# Editing a minibinder against a Rikenellaceae response regulator

The target is a response regulator receiver domain-containing protein from Rikenellaceae.

Target sequence: MKILVVEDDEVTLKALEYRLRLSGYDISIASDGEVATKLIKGETFDLIVSDILMPHANGMELLNLVRREMKLSTPFIVMSFLGQPGNTRKAMEIGASDYVEKPIDVDELIAKIEKYKR

Starting binder: GVRELLEEREREIADAIENSNPDSEEVEIYRMQLRKLRRLLRRIDRIKDREEREAAEEEFRSHYRQYRLIVADFVRNR

Backbone model:
């Protein structure tokens, strides 16, 4: 299962990559939305995990790219804080598949990823 | 305060890597988080505006909570 993880905090991104690779996933990472956009346009992913709020091409823009521009149904999980329920609701309306609350519990994230495993 | 949180995290990480391979990816991730938190604290120490400092302290706490949770099980799952 090939997964793209998008997160601007370098420590969180590296930790997520490591933990998810230990679970057997094929992980690509992006630290900003521009890198993520290039990867999404250049490769096929089975699932995308992205922070909603990032500098430069935030997660809402990535979701719109995938759903509306590229017209893909790729499972898209957003990472968000509880204090931003409007952003989470908007992402779900655009077509996000699921969400996880920050601070990210990797076991919870893995459980959600497994829902979309074929 | 945030300085006390950093000191607590330093002790927790020292304990967590006590029996770890110093070249492991896990230890590198622990070191990355201390570098980040120390950088954030140095920035906070230079901020004079009260609201700006409080926002930076909340950013520190947010990263602190995330890091403790996301790496909590490195040793446990071995």
């Amino acid at each position: 299962m090939k997964i793209l993880v998008v997160e601007d905090d370098e420590v969180t991104l590296k930790a997520l990559e490591y933990r998810l690779r230990l679970s057997g996933y094929d992980i690509s990472i992006a630290s900003d939305g521009e890198v993520a956009t290039k990867l999404i346009k250049g490769e096929t992913f089975d699932l995308i995990v992205s922070d909603i709020l990032m500098p430069h091409a935030n997660g809402m823009e990535l979701l719109n790219l995938v759903r509306r521009e590229m017209k893909l149904s790729t499972p898209f999980i957003v990472m968000s804080f509880l204090g931003q329920p409007g952003n989470t609701r908007k992402a779900m309306e655009i077509g996000a598949s699921d969400y996880v609350e920050k601070p990210i519990d990797v076991d919870e994230l893995i459980a959600k990823i497994e829902k979309y495993k074929r | 305060g945030v300085r006390e949180l950093l000191e607590e995290r330093e002790r927790e990480i020292a304990d967590a890597i006590e029996n770890s391979n110093p070249d492991s990816e896990e230890v590198e991730i622990y070191r990355m988080q201390l570098r980040k938190l120390r950088r954030l604290l140095r920035r906070i120490d230079r901020i004079k505006d009260r609201e700006e400092r409080e926002a930076a302290e909340e950013e520190f706490r947010s990263h602190y909570r995330q890091y403790r949770l996301i790496v909590a099980d490195f040793v446990r799952n071995r």

Every structure and binding verdict here comes from computation rather than experiment.

## 1. Variant D23P

Problem: What does D23P, in the loop before binder helix 2, do?

Solution: D23P is predicted to strengthen binding and becomes the running best. Asp23 has no lasting contact, while proline grazes target Tyr18. Helix 3 gains contacts with target Ala15, Arg19 and Val106, although binder Glu25 loses two salt bridges. Proline may stiffen the loop and subtly reseat the binder.

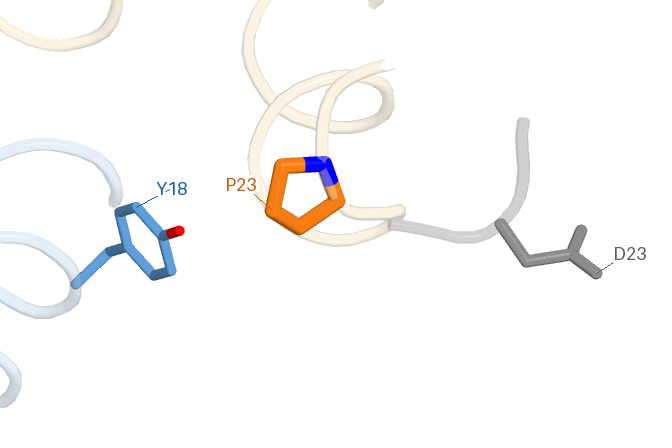
D23P near target Tyr18, with the old binder overlaid on the new pose; close-ups show old side chains gray, new ones orange and target residues blue. The close-ups each come from a single predicted structure, whose polar contacts are dashed; only those that persist from model to model count as bonds in the text.

## 2. Variant P23W/Q33I/N77W

Problem: How does P23W/Q33I/N77W, spanning the loop and helices 2 and 3, compare?

Solution: It is predicted to be neutral and is not kept. Trp23 leaves target Tyr18, and Ile33 meets target Val11 as glutamine does. Trp77 gives up asparagine's hydrogen bond to target Arg19 but reaches Leu22. Gains and losses may cancel.

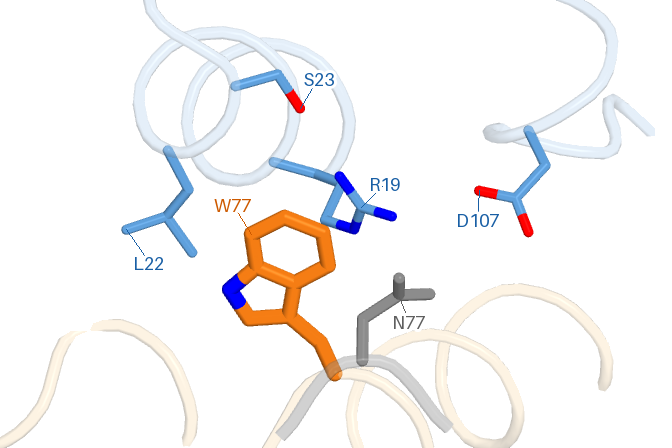
N77W with target Arg19, Leu22, Ser23 and Asp107.

## 3. Variant Y67L

Problem: What follows from Y67L in helix 3?

Solution: Y67L is strongly disfavored by the calculation and is dropped. Tyrosine lies against target Asp9 and Val11 and hydrogen-bonds to Asp9. Leucine touches Val11 and Thr12 but has no hydroxyl to offer. This site appears to need polar reach as well as a greasy surface.

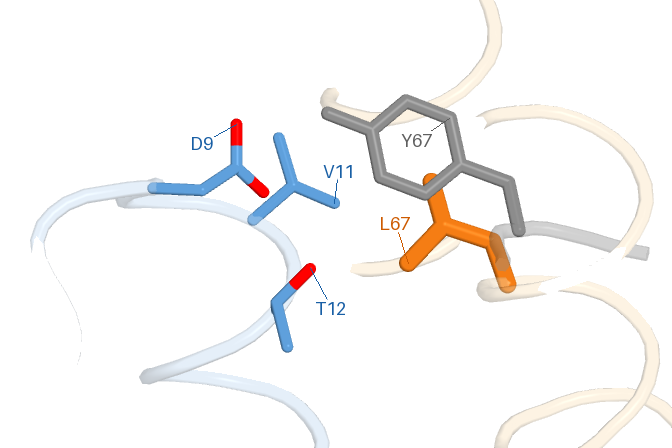
Y67L with target Asp9, Val11 and Thr12.

## 4. Variant E25I/Q66I/Y67N

Problem: How does E25I/Q66I/Y67N fare across helices 2 and 3?

Solution: It comes out far behind in the prediction. Ile25 keeps the contact with target Tyr18. Ile66 only brushes target Thr12, losing glutamine's contact with Pro103 and its hydrogen bond to the Ile104 backbone. Asn67 loses target Asp9 and Val11. The two helix 3 losses are likely causes, though their shares are unknown.

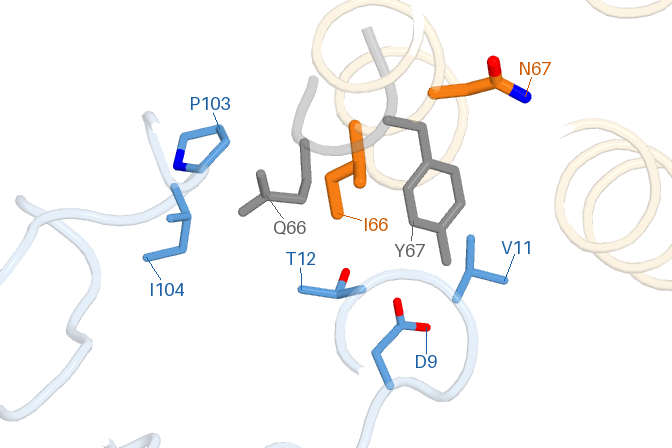
Q66I and Y67N with target Asp9, Val11, Thr12, Pro103 and Ile104.

## 5. Variant I29L/I70K/D73E

Problem: What happens with I29L in helix 2 and I70K/D73E in helix 3?

Solution: The combination is predicted to be highly deleterious, and its placement on the target is uncertain. In the running best, Ile29 and Ile70 both meet target Ala15, while Asp73 pairs with target Arg19. Lysine's charge may suit the nonpolar spot at Ala15 poorly, but no edit is isolated.

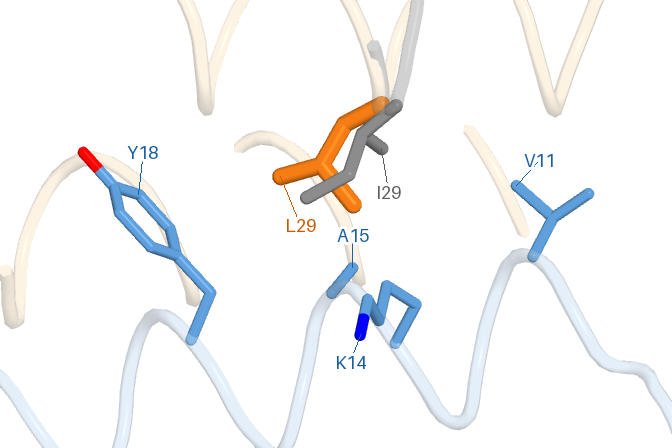
I29L overlaid on the earlier design's pose, with target Val11, Lys14, Ala15 and Tyr18.

## 6. Variant M32N

Problem: What is the effect of M32N in helix 2?

Solution: M32N is predicted to weaken binding greatly. Methionine spreads across target Glu10, Val11 and Lys14, whereas asparagine just skims Val11. A short polar side chain probably cannot cover the valine and the carbon stems of its charged neighbors.

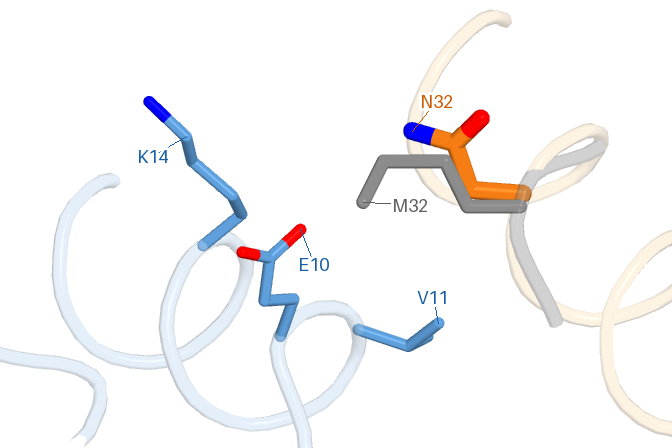
M32N with target Glu10, Val11 and Lys14.

## 7. Variant P23N/R35E/N77H

Problem: Where does P23N/R35E/N77H, in the loop and helices 2 and 3, land?

Solution: It is favored by the calculation, and all three edits enter the running best. Asn23 hydrogen-bonds to target Tyr18, which proline only grazes. His77 keeps the hydrogen bond to target Arg19 and adds one to Asp107. Position 35 stays off the interface. The new bonds plausibly help, but neither is tested alone.

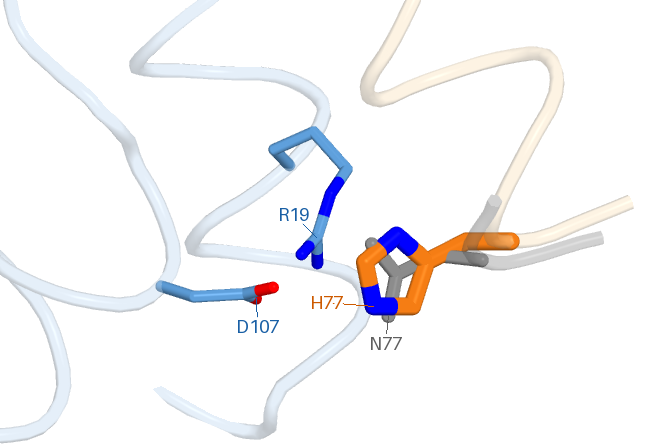
N77H with target Arg19 and Asp107.

## 8. Variant A56G

Problem: What does A56G in helix 3 change?

Solution: A56G comes out far behind in the prediction, with no reliable docking arrangement. Ala56 does not engage the target, so contacts cannot explain this. Flexible glycine may destabilize the helix that carries much of the interface.

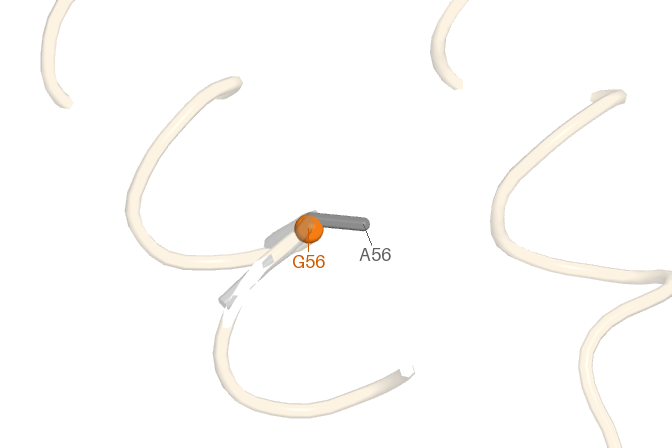
A56G overlaid on the earlier design's pose, with no target residue close enough to show.

## 9. Variant F74L

Problem: How does F74L in helix 3 compare?

Solution: F74L is predicted to be neutral, so phenylalanine stays. Leucine still rests against target Tyr18 and Arg19 but no longer reaches Ala15, while binder Ile70 picks up target Thr12. An aromatic ring seems dispensable if the replacement is sizeable and hydrophobic.

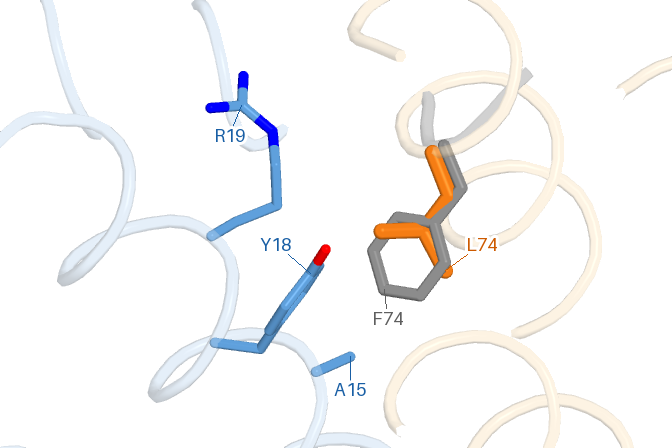
F74L with target Ala15, Tyr18 and Arg19.

## 10. Variant I29F/Q33E/D73L

Problem: What results from I29F/Q33E in helix 2 with D73L in helix 3?

Solution: The calculation strongly disfavors this variant. Phe29 meets the same target residues as isoleucine, Lys14, Ala15 and Tyr18, and position 33 still only brushes Val11. Leu73 keeps target Val106 but loses the salt bridge to Arg19. That loss may matter, as may crowding by Phe29.

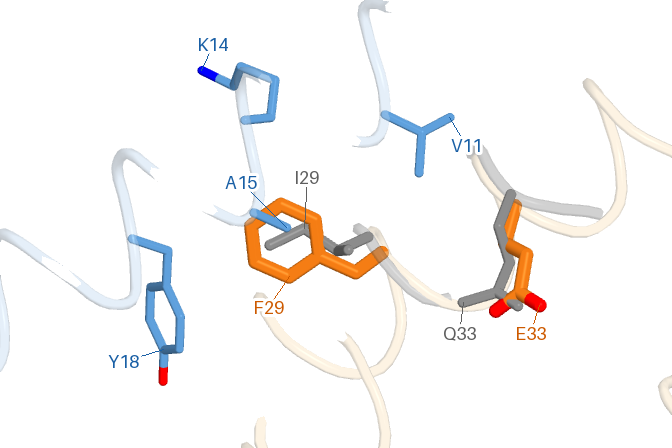
I29F and Q33E with target Val11, Lys14, Ala15 and Tyr18.

## 11. Variant Y67E

Problem: What does Y67E do in helix 3?

Solution: Y67E is predicted to weaken binding sharply. Glutamate loses tyrosine's hydrogen bond to target Asp9 and makes only glancing contact with Val11. Binder Asn23 and Glu26 also lose their bonds to target Tyr18. Like leucine, glutamate presumably cannot donate a bond to Asp9, and its charge may repel it.

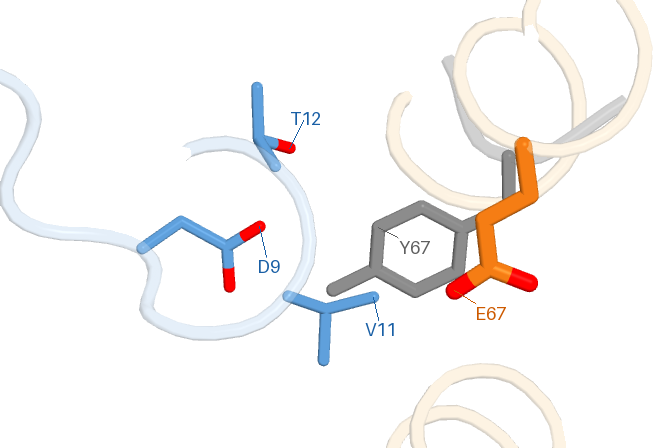
Y67E with target Asp9, Val11 and Thr12.

## 12. Variant E26Q/R76Q/H77A

Problem: How does E26Q in helix 2 fare with R76Q/H77A in helix 3?

Solution: Together they are predicted to be deleterious. Gln26 preserves the hydrogen bond to target Tyr18. Gln76 loses arginine's salt bridge to target Asp107, and Ala77 loses histidine's bonds to Arg19 and Asp107. Stripping these polar links from the helix end is the likeliest explanation.

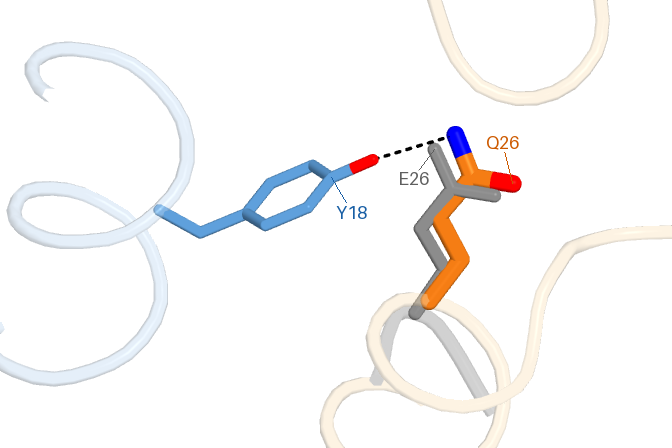
E26Q with target Tyr18.

## 13. Variant S24G/V27R/E51R

Problem: What follows from S24G/V27R in helix 2 and E51R in helix 3?

Solution: The variant comes out level in the prediction and is not adopted. None of these positions holds a contact with the target before or after, which probably explains the tolerance.

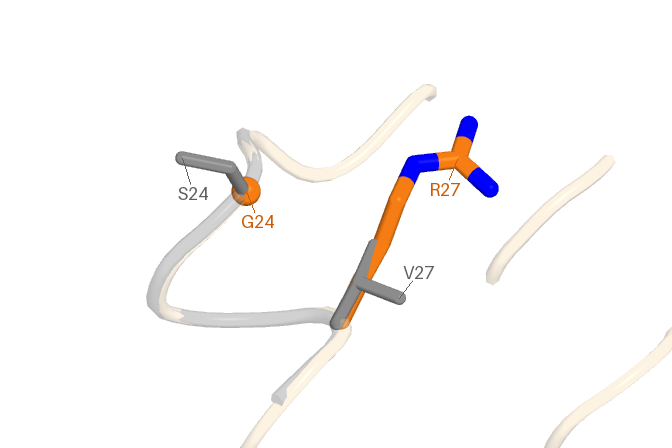
S24G and V27R, with no target residue close enough to show.

## 14. Variant E25K

Problem: What does the charge reversal E25K in helix 2 do?

Solution: E25K is predicted to leave binding about unchanged, and Glu25 stays. Both side chains lean against target Tyr18. Glu25 has no salt bridge in the running best, so its carbon stem may matter more than its charge.

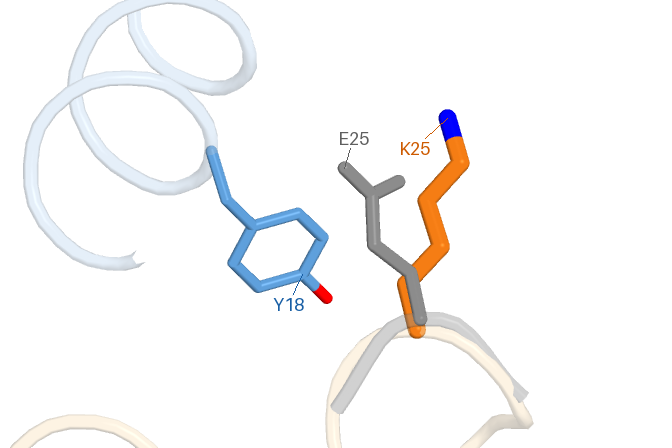
E25K with target Tyr18.

## 15. Variant F74K

Problem: How does F74K in helix 3 fare?

Solution: F74K is predicted to be severely deleterious. Lysine abandons phenylalanine's contacts with target Ala15, Tyr18 and Arg19, and neighboring binder Asp73 loses its salt bridge. Since leucine is tolerated, the likely trouble is lost hydrophobic cover and a positive charge near target Arg19.

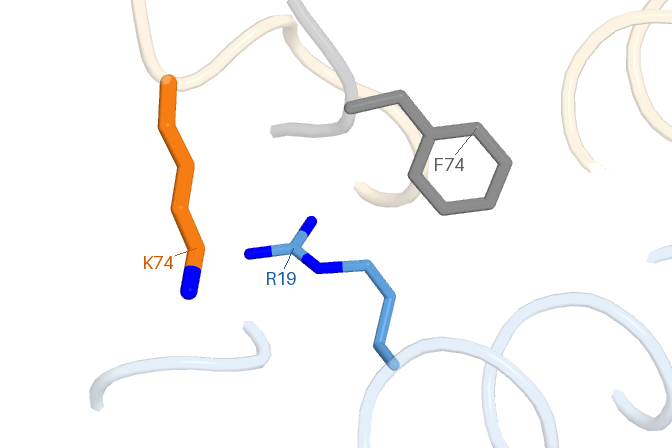
F74K near target Arg19, with the old binder overlaid on the new pose.

## 16. Variant K36R/Q66F/D73W

Problem: What comes of K36R in helix 2 with Q66F/D73W in helix 3?

Solution: The prediction puts this variant far behind. Arg36 retains the salt bridge to target Asp9. Phe66 keeps glutamine's neighbors but loses the bond to the target Ile104 backbone. Trp73 spreads onto target Ala15, Leu16 and Ile104, and its backbone bonds to Arg19, but the salt bridge is gone. Broader contact apparently does not repay the lost polar pairings.

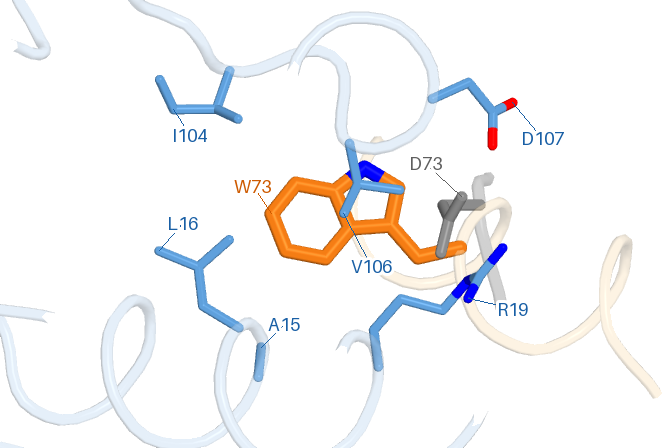
D73W with target Ala15, Leu16, Arg19, Ile104, Val106 and Asp107.

## 17. Variant R39Q/R65Y/D73N

Problem: How does R39Q in helix 2 perform with R65Y/D73N in helix 3?

Solution: This set is predicted to weaken binding. Gln39 loses the salt bridge to target Glu10, and Tyr65 loses a faint touch on Pro103. Asn73 removes a like charge near target Asp107 but forfeits the bridge to Arg19. Binder Lys36 also parts from target Asp9. The lost charge pairs probably outweigh any relief.

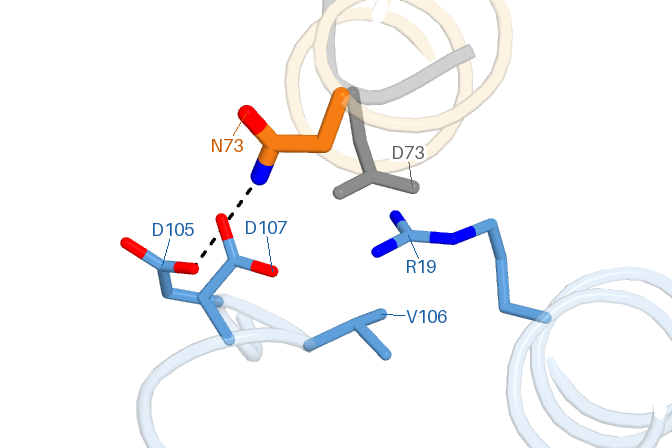
D73N with target Arg19, Asp105, Val106 and Asp107.

## 18. Variant Q33F

Problem: What is the effect of Q33F in helix 2?

Solution: Q33F is disfavored by the calculation and is dropped. Glutamine only skims target Val11, while phenylalanine presses against Val11 and Ala15. The added contact does not explain the decline, though the ring may crowd its neighbors.

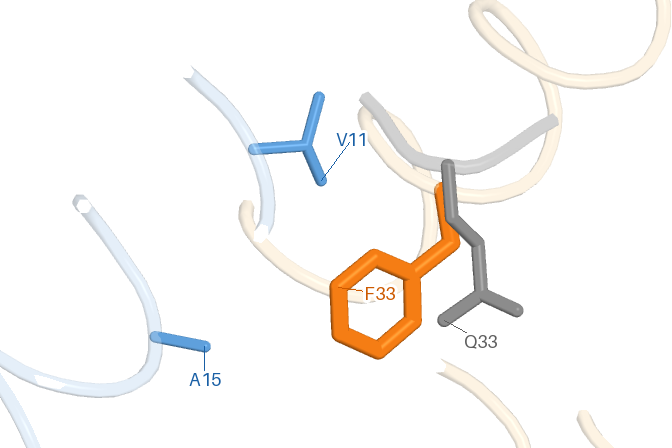
Q33F with target Val11 and Ala15.

## The final design

The best design overall is variant 7, which differs from the start by D23N/R35E/N77H. It comes out far ahead of the start in the prediction, with a confidently modelled interface.

Final binder: GVRELLEEREREIADAIENSNPNSEEVEIYRMQLEKLRRLLRRIDRIKDREEREAAEEEFRSHYRQYRLIVADFVRHR

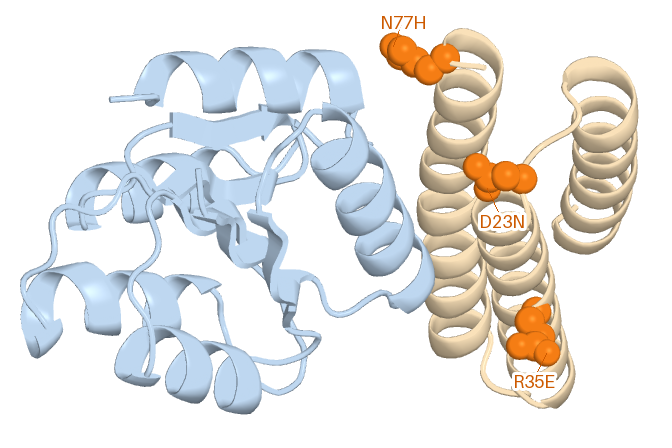
The final complex, with the target pale blue, the binder pale orange and side chains that differ from the start as orange spheres.

## What this target wants

The predictions favor hydrophobic cover over the target helix running from Val11 to Arg19. Single edits support binder Met32 over target Val11, phenylalanine or leucine at binder position 74, and binder Tyr67, whose ring meets target Val11 while its hydroxyl can bond to Asp9. Binder Ile29 and Ile70 cover target Ala15, though they are changed only in combinations.

Around this core, combined edits suggest that the predictions favor matched polar partners. Binder Asn23 and Glu26 bond to target Tyr18, and binder Gln66 to the target Ile104 backbone. Binder Lys36 and Arg39 pair with target Asp9 and Glu10. Binder Asp73, Arg76 and His77 engage target Arg19 and Asp107.

The calculation disfavors a short polar residue at binder position 32, phenylalanine at 33, glycine at 56, replacing Tyr67 and lysine at 74. Every variant that replaces Asp73 also falls behind, always alongside other edits. Positions 24, 25, 27 and 51 look tolerant, and extra bulk alone is no guarantee of better predicted binding.